The starting design is a 74-residue minibinder with three helices and a short strand. Its target is a TonB family C-terminal domain-containing protein from Flavobacteriaceae.

Target sequence: MKYIYLLTLLFLSANSFSQEEKEVKKAIIKSNDSLNGKEIDVPFSIIEDIPIAPGCESVEKNKRMECFNAYMTEHIQKHFKYPKAAAKKNIQGKVLVTFIINKDGFVEQIETNGGHELLRQEAYRIIDNLPQFRPGLLRGKPVKVQYGLPITFRLR

Starting design: EEEEKEEKRRLILALMKELEALMRELQERNGDDDPVVIFFHFFYNQMKQFDDDELDIAINWLENQIKKIKKELQ

The predicted pose of the binder on its target:
Amino acid sequence: MKYIYLLTLLFLSANSFSQEEKEVKKAIIKSNDSLNGKEIDVPFSIIEDIPIAPGCESVEKNKRMECFNAYMTEHIQKHFKYPKAAAKKNIQGKVLVTFIINKDGFVEQIETNGGHELLRQEAYRIIDNLPQFRPGLLRGKPVKVQYGLPITFRLR
Amino acid sequence: EEEEKEEKRRLILALMKELEALMRELQERNGDDDPVVIFFHFFYNQMKQFDDDELDIAINWLENQIKKIKKELQ
């Protein structure tokens, strides 16, 4: 019984999602188990200097990610407005917002995923109100940086 | 529970690696002089705080991006 369900689940992925693809994902995960020793080393590229939020300009390099996260948390809290139509209908959920901080430090290409449309519209608005950042640098050169963060809408 | 979330984080990193390779291939094919440097360091550090639903949303987003780019490469 259990083996039949396991084989069926693998087969439901259906496209050439064969045993080979499963083995590749498993192997990649194992080879990346040393991420604790290479916590900053992501597969695509290693950005040396992340975008700098307003107020984080003089923060030590090893604390800039913490400062960036604190800025984003404060920004979300400050601009957050639960949509009245969603609140009336008890609509709750989580929205993943993805965006690019461009070479000039401006936010662009905001996308929202998950949740109800009313929640996605508010999540978009919150991120669209982000100010200019100092751009991320790779080898001293400004680069576009892709980010994503969840925003939770909960009524309590 | 925590081990299951860690497996999802590893899957996310593997999907990021696949997406990076696909985006590099598409940018090279299109002769893009200003490619987007995808740096998911933010996702990795933030994913330590993601719950199971947030990890699933991130996985779905990555898979959709990969599918989109694979379609453009055809």

The binder's strand pairs with the target's backbone at Lys144. Its first helix lies against a target loop at Pro43 and Phe44, its second reaches target Met65, Phe68 and Tyr147, and its third crosses the target's sheet near Lys94 and Leu96. Every structure and binding outcome here is computed, not measured. All mutations are in the binder, and each trial is compared with the working design, the best so far.

## Trial 1: position 57

The mutation is isoleucine 57 to glycine, in the third helix. Ile57 rests against target Lys94, Leu96 and Asn113. The change is predicted to weaken binding sharply, and no reliable bound structure emerges. Glycine probably leaves a hole at the interface and loosens the helix.

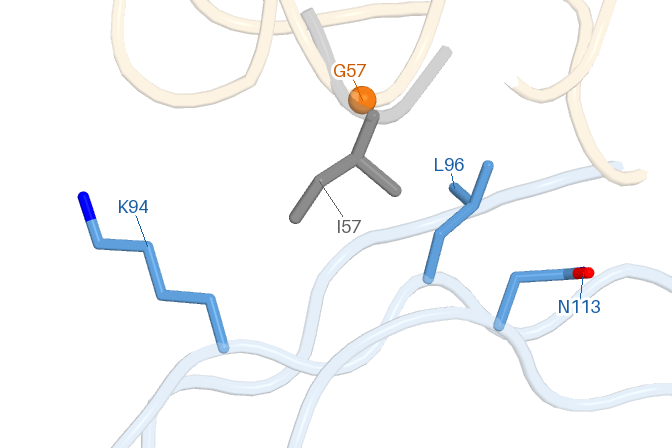
Isoleucine 57 to glycine near target Lys94, Leu96 and Asn113, with the old side chain gray, the new residue orange and the target's residues blue. These views use one predicted model apiece and draw its polar contacts as dashes; the text counts only contacts that most of the models share.

## Trial 2: positions 17, 41, 43 and 61

This trial changes lysine 17 to tyrosine, histidine 41 to asparagine, phenylalanine 43 to proline and tryptophan 61 to tyrosine. The first three meet target Pro43, Ile40 (faintly) and Gly148, respectively, while Trp61 covers target Leu96, Thr98, Asn113 and Gln146. The predicted effect is strongly negative, and the binder's placement becomes uncertain. Proline may disrupt the second helix, though no mutation is tested alone.

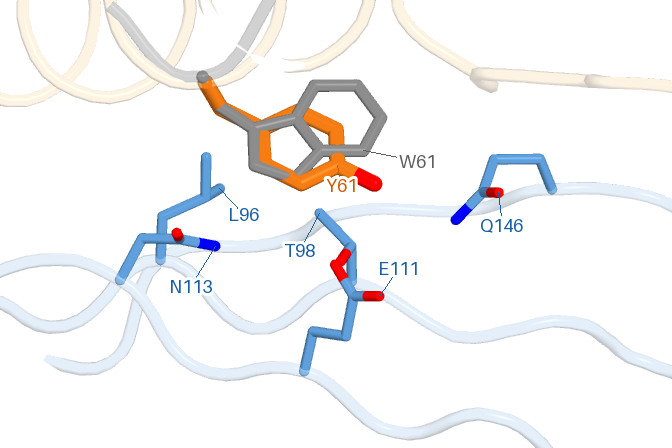
Tryptophan 61 to tyrosine, with target Leu96, Thr98, Asn113 and Gln146.

## Trial 3: positions 11, 14 and 54

The mutations are leucine 11 to phenylalanine, alanine 14 to asparagine and glutamate 54 to glutamine. Only Glu54 has steady contacts, with target Lys94 and Pro150. The set is predicted to diminish binding and yields no dependable complex. Removing a negative charge beside the lysine may contribute, as may disturbing the first helix.

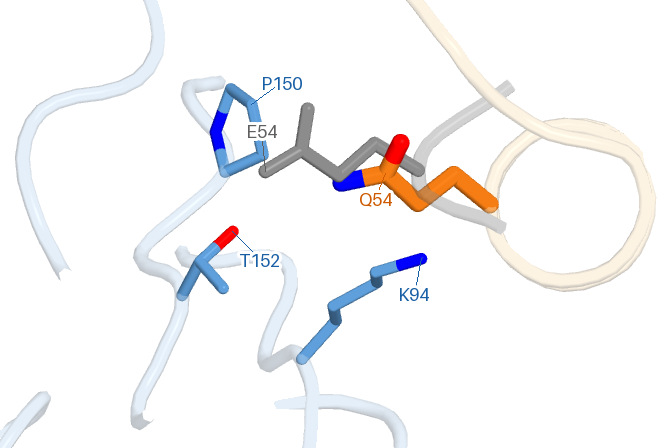
Glutamate 54 to glutamine, with target Lys94 and Pro150.

## Trial 4: position 35

Here the mutation is proline 35 to glutamate, in a loop position that makes no lasting contact. Predicted binding is essentially unchanged, so the starting design stays. Glu35 finds no steady partner either, which may explain the tolerance, although the binder shifts and its Asp34 stops packing against target Lys103.

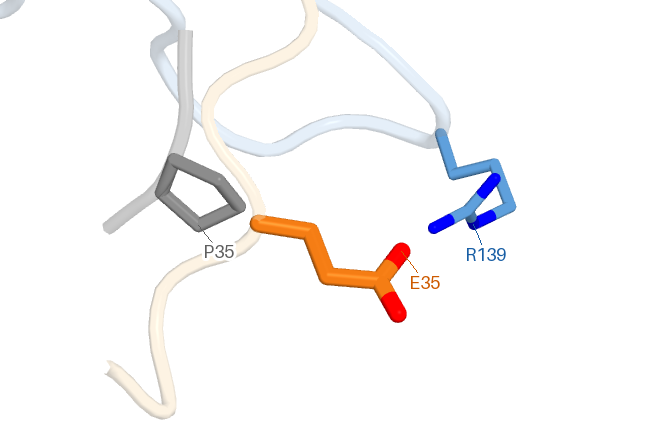
Proline 35 to glutamate, with target Arg139.

## Trial 5: positions 24, 36 and 50

This trial changes arginine 24 to alanine, valine 36 to leucine and phenylalanine 50 to valine. Arg24 has no steady partner, Val36 meets target Lys144, and Phe50 lies on target Pro150. The combination is predicted to weaken binding greatly, with no clear placement. Valine may be too small to cover the proline, and leucine may suit the strand less well.

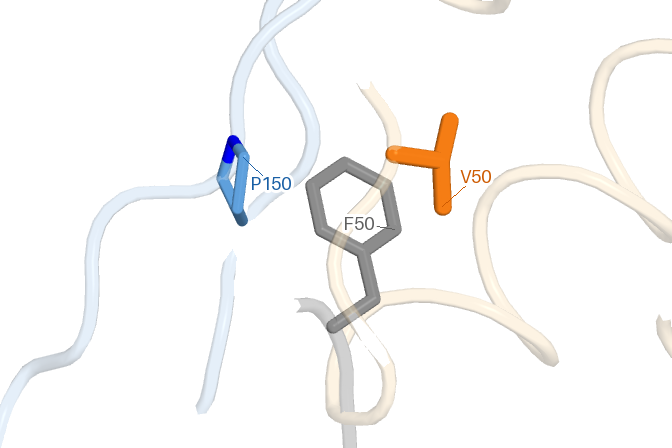
Phenylalanine 50 to valine, with target Pro150.

## Trial 6: positions 38, 39 and 49

The mutations are isoleucine 38 to tryptophan, phenylalanine 39 to aspartate and glutamine 49 to lysine. Ile38 grazes target Phe44, Ser45 and Gln146, Phe39 grazes target Ile50, Val145 and Gln146, and Gln49 has no steady contact. Together they are predicted to boost binding, and all enter the working design.

Trp38 lies against target Gln146. Asp39 touches target Ile47, hydrogen bonds to target Tyr147 and pairs its backbone with that of target Gln146, while Lys49 remains free. The binder shifts, bringing its Leu13 and Met16 onto target Phe44. Firmer pairing along the target's strand plausibly helps.

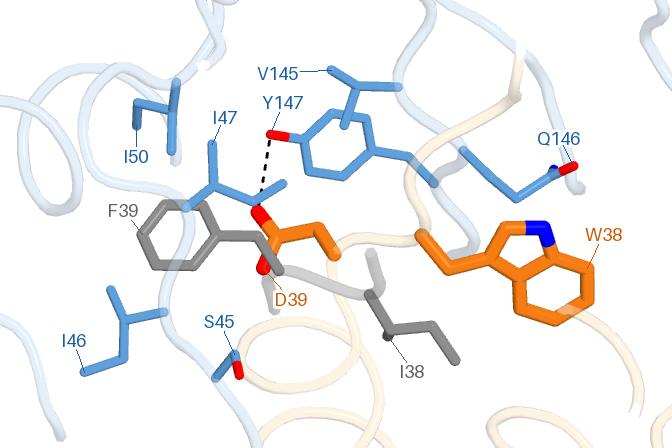
Isoleucine 38 to tryptophan and phenylalanine 39 to aspartate, with target Ile47, Gln146 and Tyr147.

## Trial 7: positions 37, 44 and 50

This trial changes valine 37 to aspartate, tyrosine 44 to arginine and phenylalanine 50 to glutamine. Val37 contacts target Ile47 and Val143 and forms backbone hydrogen bonds with target Lys144 and Gln146. Tyr44 meets target Phe44, and Phe50 meets target Pro150. The predicted effect is severely negative, leaving no trustworthy complex. All three put strongly polar groups against nonpolar surface, a likely cost.

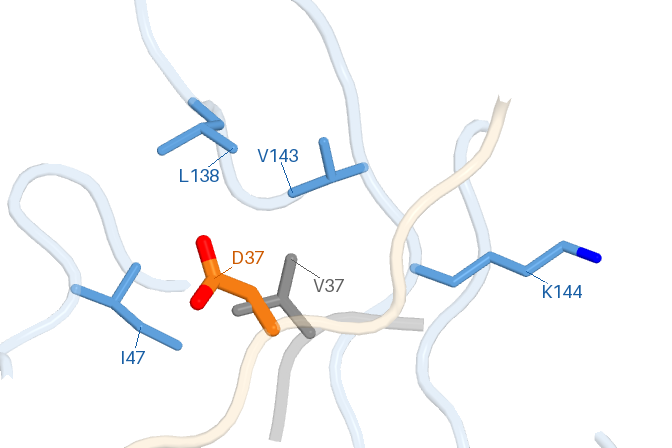
Valine 37 to aspartate, with target Ile47, Val143 and Lys144.

## Trial 8: positions 41 and 58

The mutations are histidine 41 to valine and alanine 58 to arginine. His41 sits against target Val42, Ile46 and Met65, and Ala58 brushes target Leu96. The pair is predicted to diminish binding greatly, and the binder finds no settled position. Valine may fill the histidine's space poorly, or arginine may crowd the third helix.

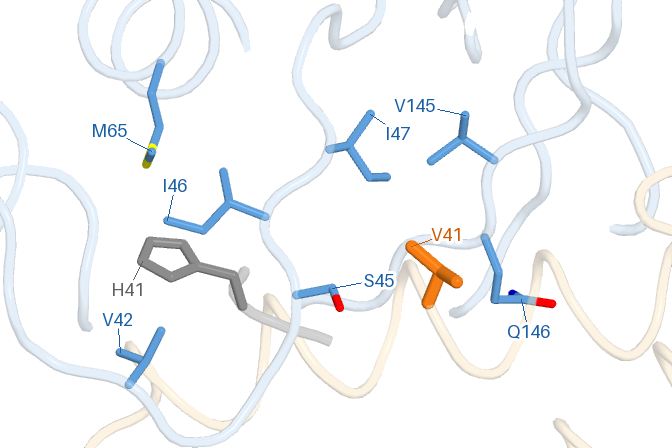
Histidine 41 to valine, with target Val42, Ile46 and Met65.

## Trial 9: positions 13, 40 and 57

This trial changes leucine 13 to isoleucine, phenylalanine 40 to arginine and isoleucine 57 to tyrosine. Leu13 touches target Pro43 and Phe44, Phe40 touches target Phe44, and Ile57 touches target Leu96, Asn113 and Gly114. The set is predicted to weaken binding.

Ile13 loses contact, Arg40 hydrogen bonds to the backbone of target Pro43 and Phe44, and Tyr57 keeps only target Gly114. The new bonds apparently cannot offset the lost nonpolar packing.

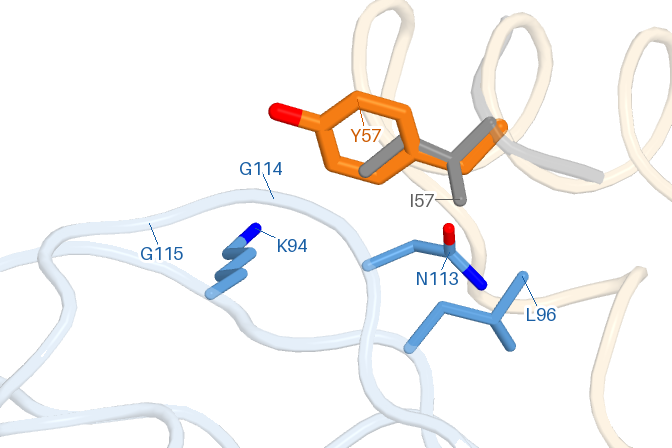
Isoleucine 57 to tyrosine, with target Leu96, Asn113 and Gly114.

## Trial 10: positions 2 and 54

The mutations are glutamate 2 to arginine and glutamate 54 to aspartate. Glu2 has no steady contact, and Glu54 leans on target Lys94. The pair is predicted to strengthen binding, and both join the working design. Arg2 stays unengaged, but Asp54 adds a salt bridge to target Lys94. The shorter acid probably positions its charge better, although its effect is not isolated.

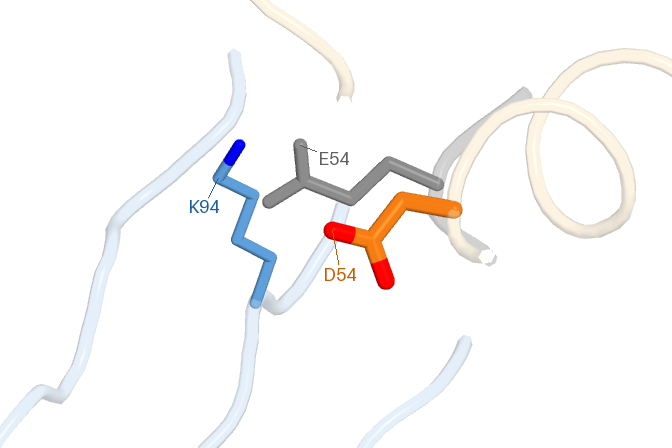
Glutamate 54 to aspartate, with target Lys94.

## Trial 11: positions 13, 35 and 40

This trial changes leucine 13 to isoleucine, proline 35 to glutamate and phenylalanine 40 to histidine. Leu13 and Phe40 both meet target Phe44, Leu13 also meets target Pro43, and Pro35 skims target Val143 and Lys144. The predicted effect is negative.

Glu35 forms a salt bridge with target Arg139, and His40 holds on to target Phe44. However, Ile13 again loses contact, and binder His41 leaves target Val42 and Ile46. Those losses may outweigh the bridge.

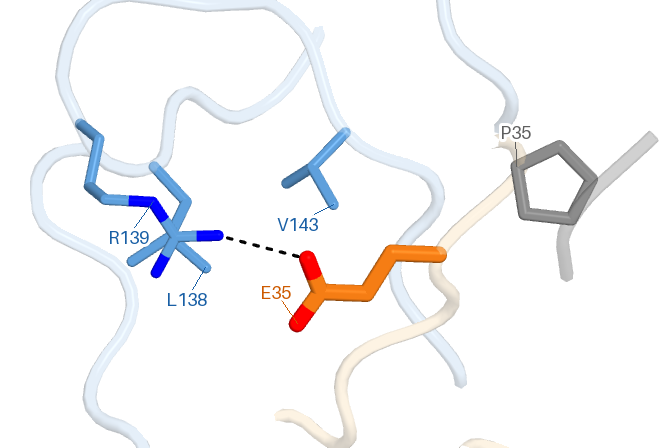
Proline 35 to glutamate, with target Leu138, Arg139 and Val143.

## Trial 12: positions 16 and 49

The mutations are methionine 16 to histidine and lysine 49 to glutamate. Met16 rests on target Phe44, and Lys49 brushes target Lys94 and Pro150. The pair is predicted to diminish binding substantially. His16 still touches target Phe44 and bonds to its backbone, Glu49 has no steady partner, and binder Lys17 leaves that loop. These contacts do not readily explain so large a drop.

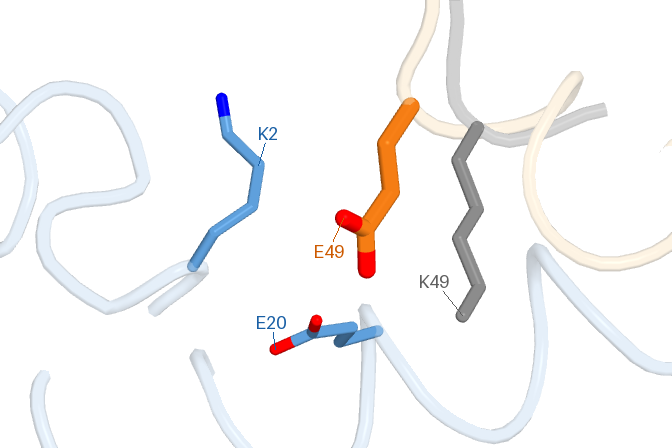
Lysine 49 to glutamate, with target Lys2 and Glu20.

## Trial 13: positions 27, 41 and 42

This trial changes glutamine 27 to methionine, histidine 41 to isoleucine and phenylalanine 42 to glutamine. Gln27 is unengaged, His41 meets target Val42, Ile46 and Met65, and Phe42 nestles among target Phe68, Asn69, Tyr147 and Leu149. The predicted effect is strongly negative.

Met27 reaches target Ile46 and Leu138, but Ile41 makes only glancing contacts. Gln42 touches target Met65 and bonds to target Asn69, probably a poor exchange for a ring in a largely hydrophobic pocket.

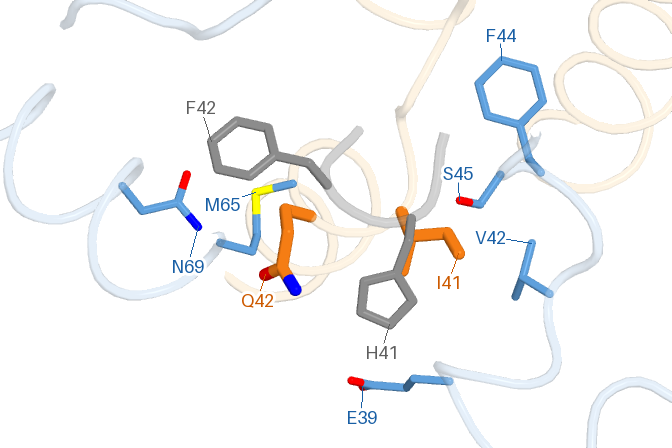
Histidine 41 to isoleucine and phenylalanine 42 to glutamine, with target Val42, Met65 and Asn69.

## Trial 14: positions 40 and 42

The mutations are phenylalanine 40 to tyrosine and phenylalanine 42 to methionine. Phe40 lies on target Phe44, while Phe42 occupies the pocket by target Phe68, Tyr147 and Leu149. The pair is predicted to weaken binding markedly. Tyr40 only skims the target loop, and Met42 meets target Met65, Phe68 and Tyr147 but misses Leu149. The pocket may need aromatic shape as well as hydrophobicity, though either mutation could be responsible.

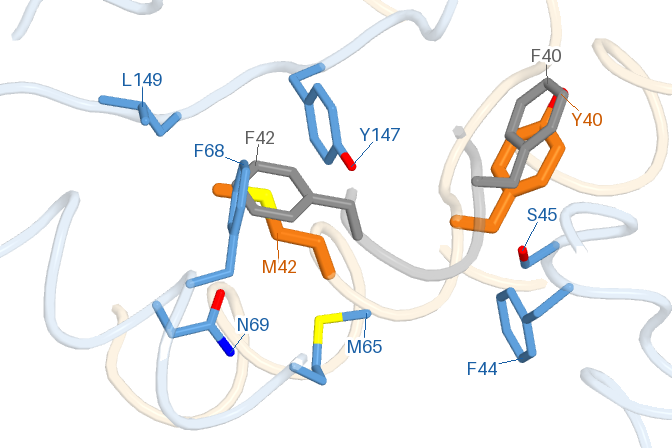
Phenylalanine 40 to tyrosine and phenylalanine 42 to methionine, with target Phe44, Phe68, Tyr147 and Leu149.

## Trial 15: positions 17, 23, 40 and 57

This trial changes lysine 17 to alanine, methionine 23 to arginine, phenylalanine 40 to histidine and isoleucine 57 to leucine. Lys17 bonds to the backbone of target Pro43 and, like Phe40, touches target Phe44. Met23 is unengaged, and Ile57 meets target Asn113 and Gly114. The set is predicted to boost binding, and all four are carried forward.

Ala17 touches target Pro43, Arg23 hydrogen bonds to target Gln146, His40 contacts target Phe44 and Ile46, and Leu57 reaches target Lys94 and Leu96. These gains seem to outweigh the backbone bonds lost by binder residues 17 and 39. His40 also appears in trial 11, so its value may depend on the accompanying mutations.

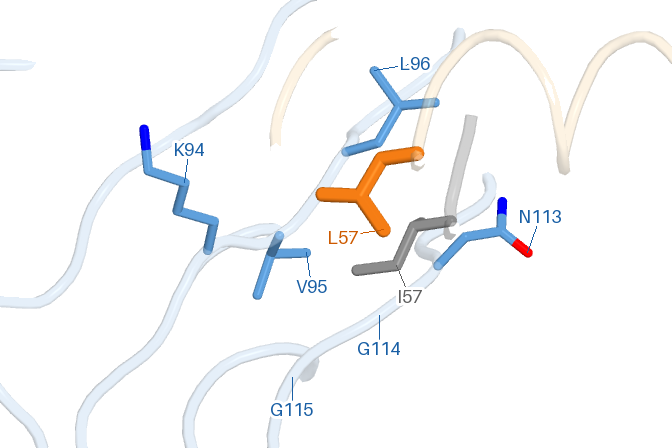
Isoleucine 57 to leucine, with target Lys94, Leu96, Asn113 and Gly114.

## Trial 16: position 50

The mutation is phenylalanine 50 to tryptophan, where the ring lies on target Pro150. It is predicted to strengthen binding and is kept. Trp50 has the same partner, although the binder shifts and loses a few contacts elsewhere. The broader ring probably covers the proline better, consistent with the declines in trials carrying valine or glutamine here.

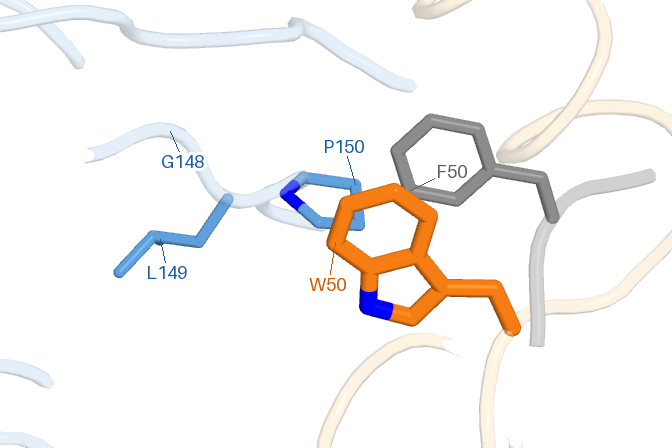
Phenylalanine 50 to tryptophan, with target Gly148, Leu149 and Pro150.

## What the target wants

The best design combines the mutations of trials 6, 10, 15 and 16. It is predicted to bind far more strongly than the starting design, with a confidently modelled interface.

Final design: EREEKEEKRRLILALMAELEALRRELQERNGDDDPVVWDHHFFYNQMKKWDDDDLDLAINWLENQIKKIKKELQ

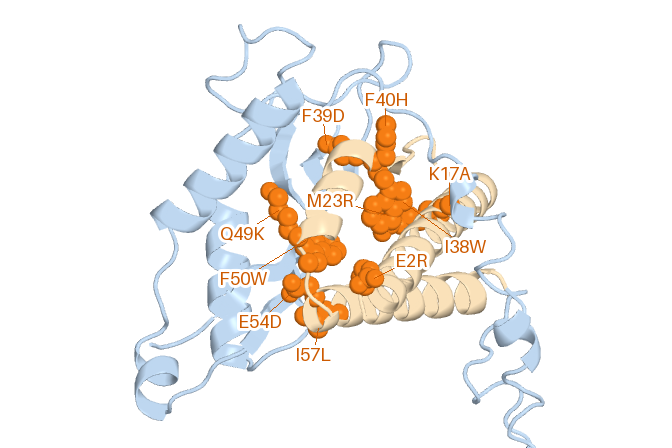
The final complex, with the target pale blue, the binder pale orange and the side chains that differ from the start as orange spheres.

The predictions favor a binder strand paired with target Lys144 and Gln146, with nonpolar Val36 and Val37 followed by Trp38 and an Asp39 that bonds to target Tyr147. They favor rings in the second helix: His40 against target Phe44, His41 against target Met65, and Phe42 among target Phe68, Tyr147 and Leu149. Further along, they favor a large aromatic at binder position 50 over target Pro150, and an aliphatic residue at 57 with Trp61 over target Leu96. Polar partners complete the interface, with binder Asp51 and Asp54 at target Lys94, binder Asp34 at target Lys103 and Lys144, and binder Arg23 at target Gln146.

The predictions disfavor glycine at binder position 57 and, less certainly because the mutations come in groups, charge at 37, branched side chains at 41, proline at 43 and loss of the ring at 42 or 50. An added hydrogen bond or salt bridge is best not bought at the cost of hydrophobic packing.